The target is a bacterial cupin.

Target sequence: MTQPIHPVGGATFDLAAVEREMRREDAYQREGHTARTLVREPDLRIVLIVMKAGARMAEHRASETVSVHALSGHVRLRLPDKTVELPFGRLLVLEKGLRHDVEAIEESAFLLTLGWKSP

Starting minibinder sequence: SANERTIAALEEAIRLSDGERAEIYREQLELYQKAVREGSEEQMDAVRAFFVYLAAVDGLPELLQ

Backbone model:
Amino acid sequence: MTQPIHPVGGATFDLAAVEREMRREDAYQREGHTARTLVREPDLRIVLIVMKAGARMAEHRASETVSVHALSGHVRLRLPDKTVELPFGRLLVLEKGLRHDVEAIEESAFLLTLGWKSP
Amino acid sequence: SANERTIAALEEAIRLSDGERAEIYREQLELYQKAVREGSEEQMDAVRAFFVYLAAVDGLPELLQ
């Protein structure tokens, strides 16, 4: 499993290439989803998620403020008072503590950027 | 079994965490156990998908894979 990169002097990621690599993994073929941490710093986390059509993540509360950026496909998030459609190119910001689930309406990829608690 | 492995992974994530993070994993364990009692494979799968994501955020990738 690829280790997160510490961005000394700047780091770049080819997200389309990472997405393609993740979709070739046995875990994705078998389970219909997988996740990869791209950045794990004291103040920042970046995670890429891929999901097959119909895959779901159970309802949970956001552990930190998080942006959800759809890179391909279409994911749907049910919040307490509304449902949010997140097609390719749309970004959603969830405040800490907000309950939601995730459903991939079609084969999808989305990038999560999480602020992390300060010292 | 697969259910036993998932429960064990959630229990280990709770042990390795504290505070609010541990509580989030506990909520998922409860949801998973409820799904098992009800025979909801869809909900069992959904909990596993979230666990894979949160474990990746926390740096706990080996617990379920």

All structures and binding changes described here are computed predictions, with no measurement to confirm them.

The first design changes D to W at binder position 58, where the aspartate grazes the target's R40 and W116. It ranks worse than the starting sequence, which remains the parent. The tryptophan packs against target S63 and W116, while binder R21 loses its hydrogen bond to S63, so the large ring may be disturbing its neighbors.

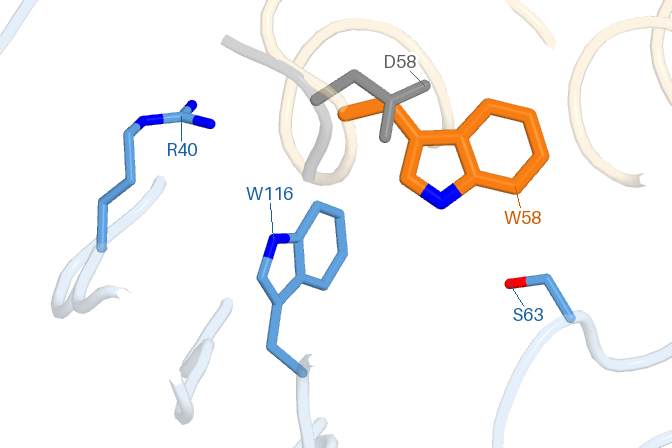
D to W at position 58, with the old side chain gray, the new one orange, and target R40, S63 and W116 blue. Dashes in these pictures mark polar contacts in a single prediction; the text follows the consensus of the predictions, so the two can differ.

The next design pairs E to Q at position 27 with R to Y at position 48. In the parent, E27 forms salt bridges with target R61 and R99, and R48 brushes target E31 and H33. The pair is computed to be unfavorable. Y48 packs against those same neighbors, but Q27 hardly reaches R61. The lost salt bridges are a plausible cause, though the edits are not separated.

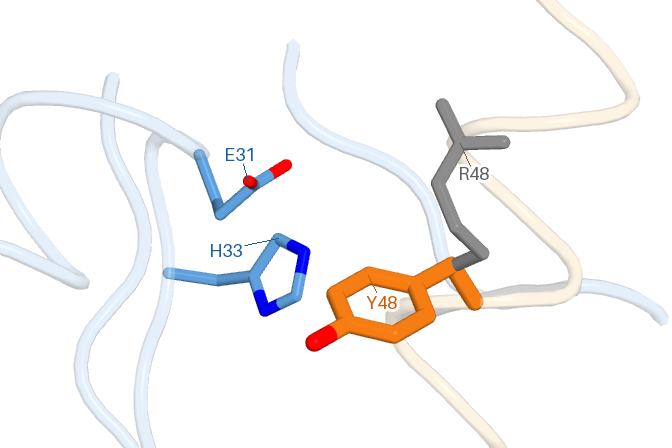
R to Y at position 48, beside target E31 and H33.

V to F at position 57 comes with D to G at position 58. The valine sits against target V47, L114 and W116, and the aspartate makes only glancing contact. This design ranks worse. F57 adds packing with target R45 and L112, while G58 has no lasting contact. Either crowding by the ring or a helix loosened by glycine could be responsible.

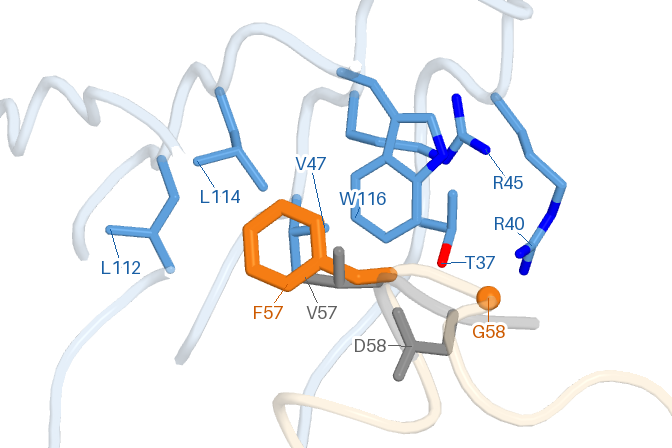
V to F at position 57 and D to G at position 58, with target T37, R40, R45, V47, L112, L114 and W116.

E to K at position 27 reverses the charge that pairs with target R61 and R99. The edit is computed to be unfavorable. Lysine finds no steady partner, and binder E20 and I24 also lose contacts with R61. These two arginines appear to call for an acid opposite them.

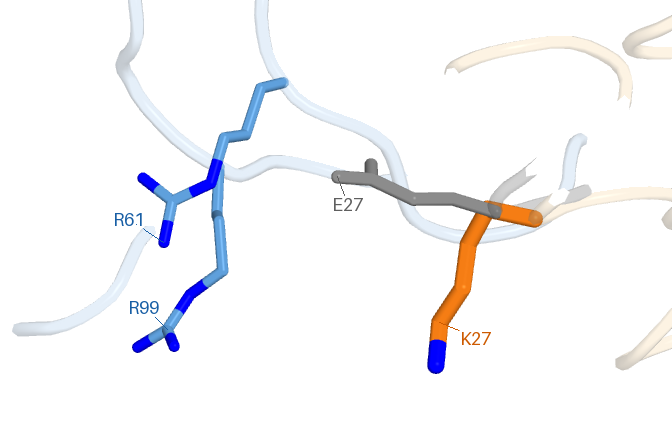
E to K at position 27, with target R61 and R99.

Another design combines E to D at position 23 with A to R at position 46. E23 just reaches target R61, whereas A46 lies against target R56, M57 and A58 and shares a backbone hydrogen bond with A58. The combination ranks worse, and its binding pose cannot be predicted reliably. Arginine may be too large where the backbones meet, but the edit at 23 could also contribute.

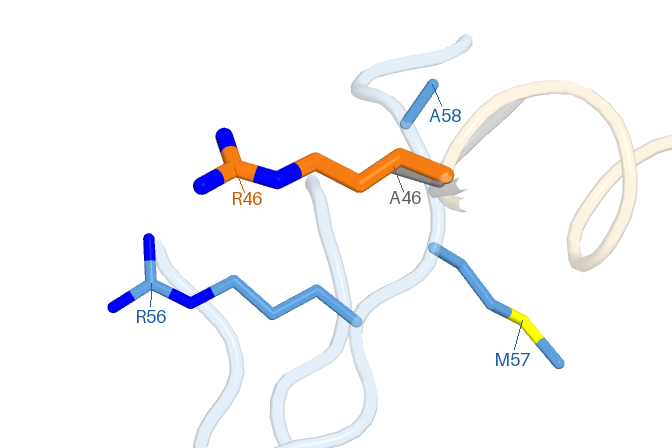
A to R at position 46, with target R56, M57 and A58.

Q to D at position 43 replaces a glutamine that skims target A58. The ranking is essentially unchanged. The aspartate forms a salt bridge with target R56, perhaps gaining no more than the charges give up in contact with water.

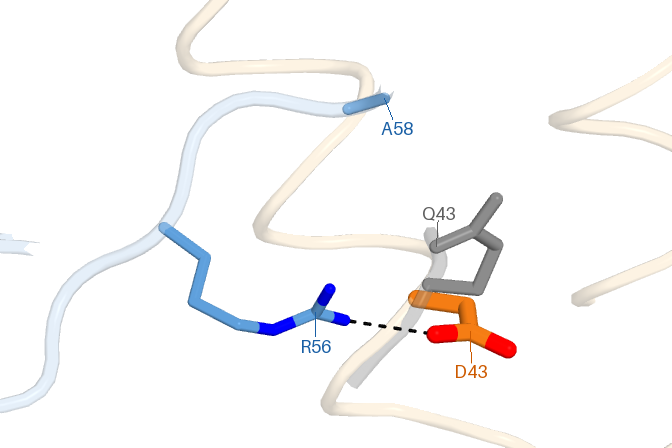
Q to D at position 43, near target R56 and A58.

I to Q at position 24 is joined by Q to W at position 43. The isoleucine rests on target R61 and S63, and Q43 lightly touches target A58. This design ranks level with the parent. Q24 hydrogen-bonds to the backbone of R61 and W43 packs against target R56, while binder E20 loses its salt bridge to target K96. Gains and losses may cancel.

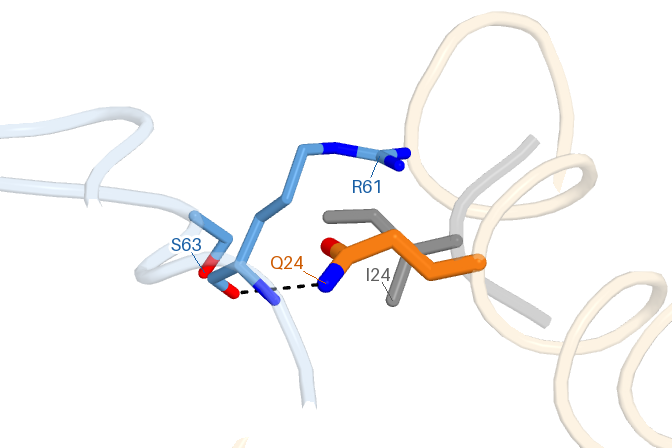
I to Q at position 24, with target R61 and S63.

F to R at position 50 puts a charge in place of a ring that lies against target H60. The design ranks far worse, and no dependable pose emerges. With no contacts to inspect, a reasonable inference is that this site cannot accommodate a long, charged side chain.

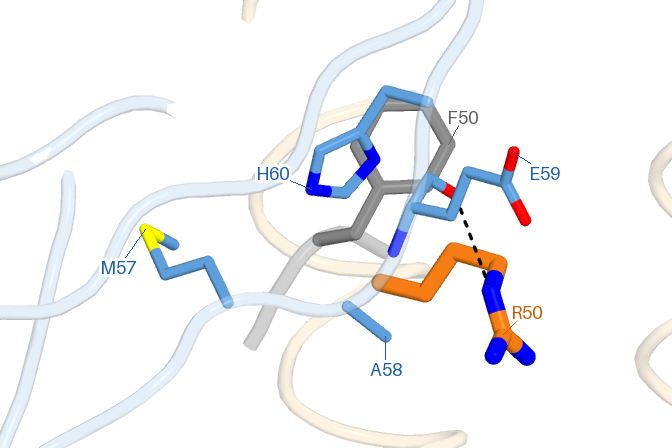
F to R at position 50, with target M57, A58, E59 and H60.

Y to V at position 53 shortens a side chain in the third helix that meets target I49, M57 and L112. The edit is computed to be strongly favorable, and this design becomes the parent. Valine keeps the contacts with I49 and M57, while binder E20, R21 and I24 gain packing with target S63, W116 and A62, respectively. A compact nonpolar residue probably fits these hydrophobic strands better and lets the second helix settle closer.

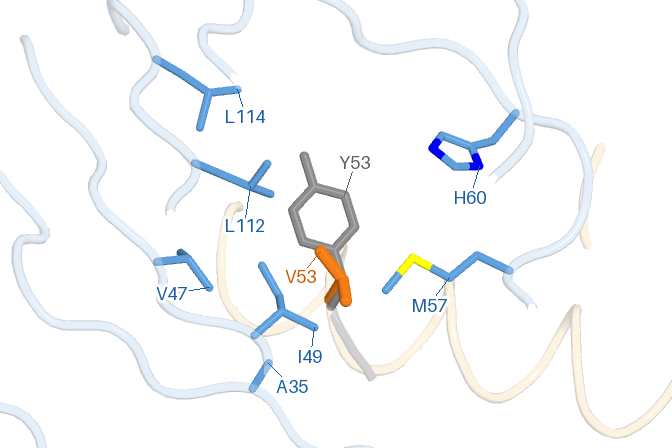
Y to V at position 53, among target A35, V47, I49, M57, H60, L112 and L114.

On this parent, V to A at position 52 accompanies Q to N at position 65. V52 brushes target H33 and A35, and Q65 brushes target R30. The pair is computed to be neutral. Both replacements keep the same faint contacts, suggesting that neither position bears much load.

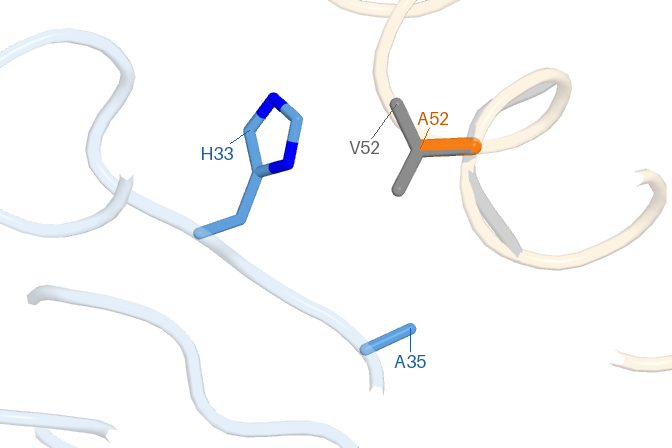
V to A at position 52, beside target H33 and A35.

D to R at position 45 reverses a binder charge in loose contact with target H33 and R56. The design ranks better and is carried forward as the parent. Arginine only grazes those residues and target E31, so direct contacts explain little. Removing a negative charge near E31 may be what helps.

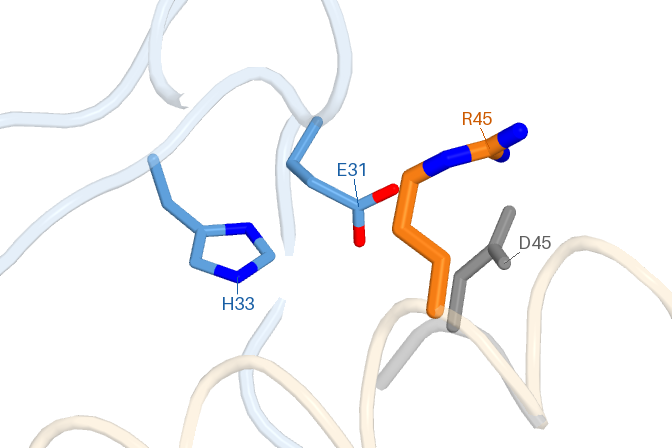
D to R at binder position 45, with target E31 and H33.

G to P at position 19 alters a loop residue with no persistent target contact. The ranking holds steady. Proline also stays clear of the target, although binder E20 and I24 lose contacts with target R61, and binder R21 with target W116. Those contacts seem dispensable here.

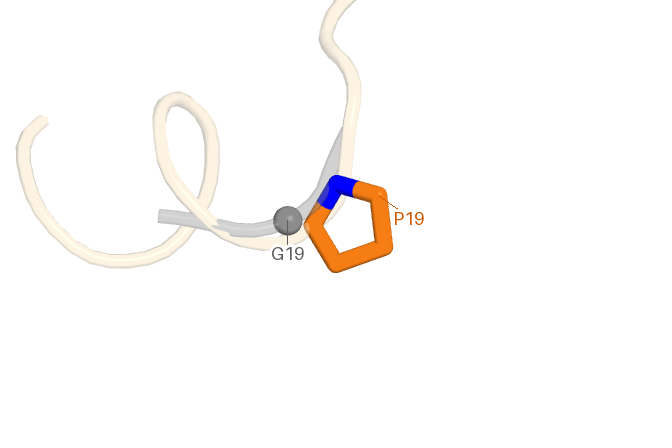
G to P at position 19, with no target residue close enough to draw.

R to Y at position 21 is made together with F to V at position 50. R21 hydrogen-bonds to target S63, pairs with target E64 and leans on target W116, while F50 contacts target H60. The combination is computed to be favorable and becomes the parent. Y21 packs against all three of the arginine's partners and hydrogen-bonds to E64 and the S63 backbone. V50 reaches target M57 and A58 as well as H60, which suggests a closer fit, though this design alone cannot divide the credit.

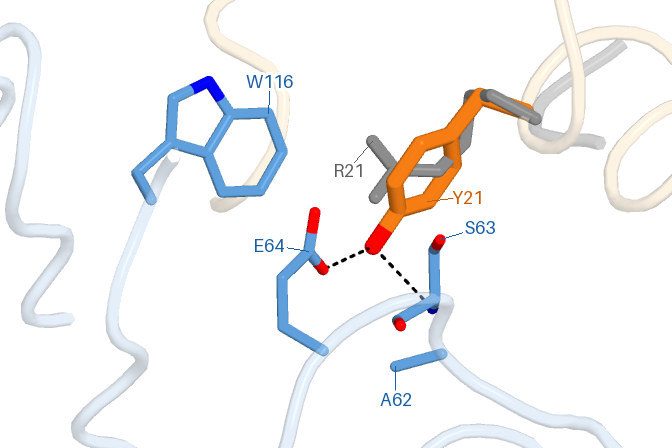
R to Y at position 21, with target A62, S63, E64 and W116.

Y to R at position 21 then takes the ring away from target S63, E64 and W116, leaving binder V50 in place. This design ranks about the same as the parent, which keeps Y21. Arginine recovers its earlier contacts and hydrogen-bonds to the backbone of target K117. Since either residue serves, the preceding gain most likely comes from valine at 50.

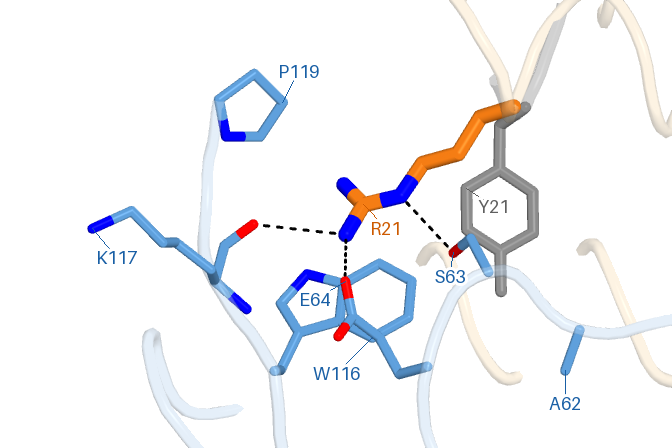
Y to R at position 21, with target A62, S63, E64, W116, K117 and P119.

A to L at position 2 enlarges a residue in the first helix that has no regular partner on the target. The computed effect is negligible. Leucine just reaches target E31, probably too lightly to matter.

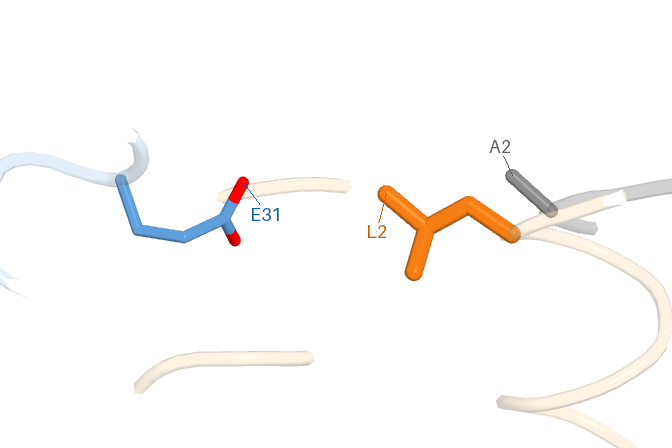
A to L at position 2, near target E31.

R to G at position 45 removes a binder side chain that skims target E31 and H33. There is no clear change in rank. Glycine stays in marginal contact with target H33 and R56. The earlier gain here therefore seems to come from losing aspartate more than from adding arginine.

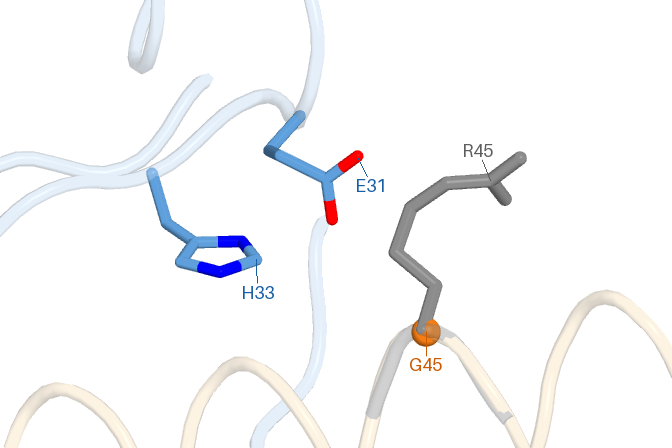
R to G at binder position 45, with target E31 and H33.

E to R at position 42 replaces a glutamate that both packs and forms a salt bridge with target R56. The edit is computed to be neutral. Arginine still lies against R56 despite their like charges, so this salt bridge appears to contribute little.

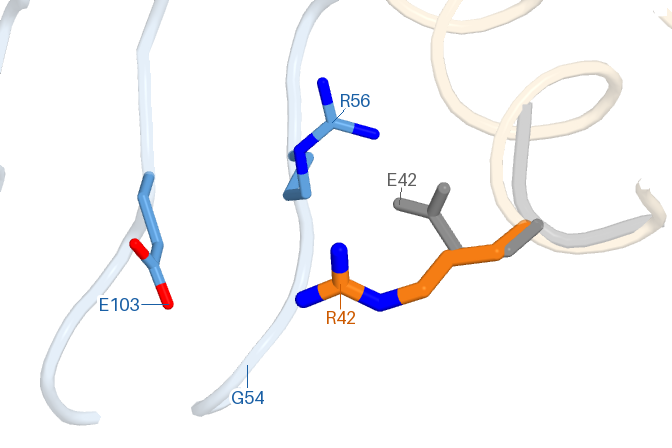
E to R at position 42, with target G54, R56 and E103.

Y to R at position 21 is also combined with A to S at position 46. The tyrosine contacts target S63, E64 and W116, and the alanine contacts target R56, M57 and A58. The result ranks alongside the parent. R21 again pairs with E64, and serine preserves the alanine's packing and backbone hydrogen bond, presumably because it is small enough to fit.

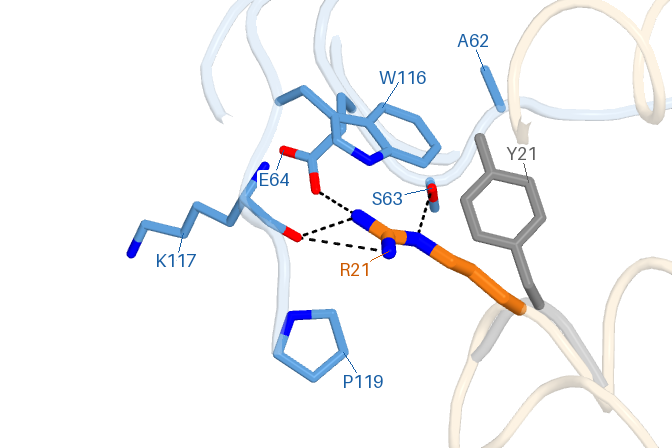
Y to R at position 21, shown with target A62, S63, E64, W116, K117 and P119.

The best design overall carries Y to V at position 53, D to R at position 45, R to Y at position 21 and F to V at position 50. It ranks far better than the start, and its interface is predicted with confidence.

Final sequence: SANERTIAALEEAIRLSDGEYAEIYREQLELYQKAVREGSEEQMRAVRAVFVVLAAVDGLPELLQ

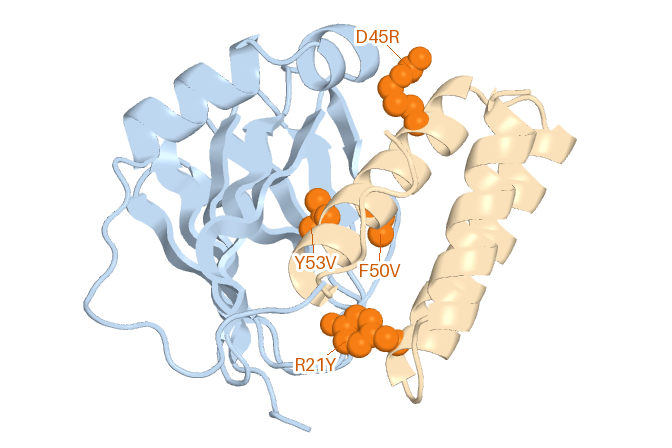
The whole final complex, with the target pale blue, the binder pale orange and the side chains that differ from the start as orange spheres.

Against this cupin, the predictions favor compact side chains along the binder's third helix. Valine suits position 53, over target I49 and M57, and position 50, beside target M57, A58 and H60. Alanine or serine at 46 keeps the backbone hydrogen bond to target A58, and valine at 57 covers target V47, L114 and W116. On the second helix, they favor glutamate at 27, facing target R61 and R99, and accept tyrosine or arginine at 21, against target S63, E64 and W116. Binder positions 2, 19, 42, 43, 52 and 65 tolerate the replacements tried.

The predictions disfavor arginine at 50, tyrosine at 53, lysine at 27, aspartate at 45 and tryptophan at 58. Arginine at 46 and phenylalanine at 57 are also suspect, though each appears only alongside another edit. Extra bulk and extra contacts are no guarantee of better predicted binding on this surface.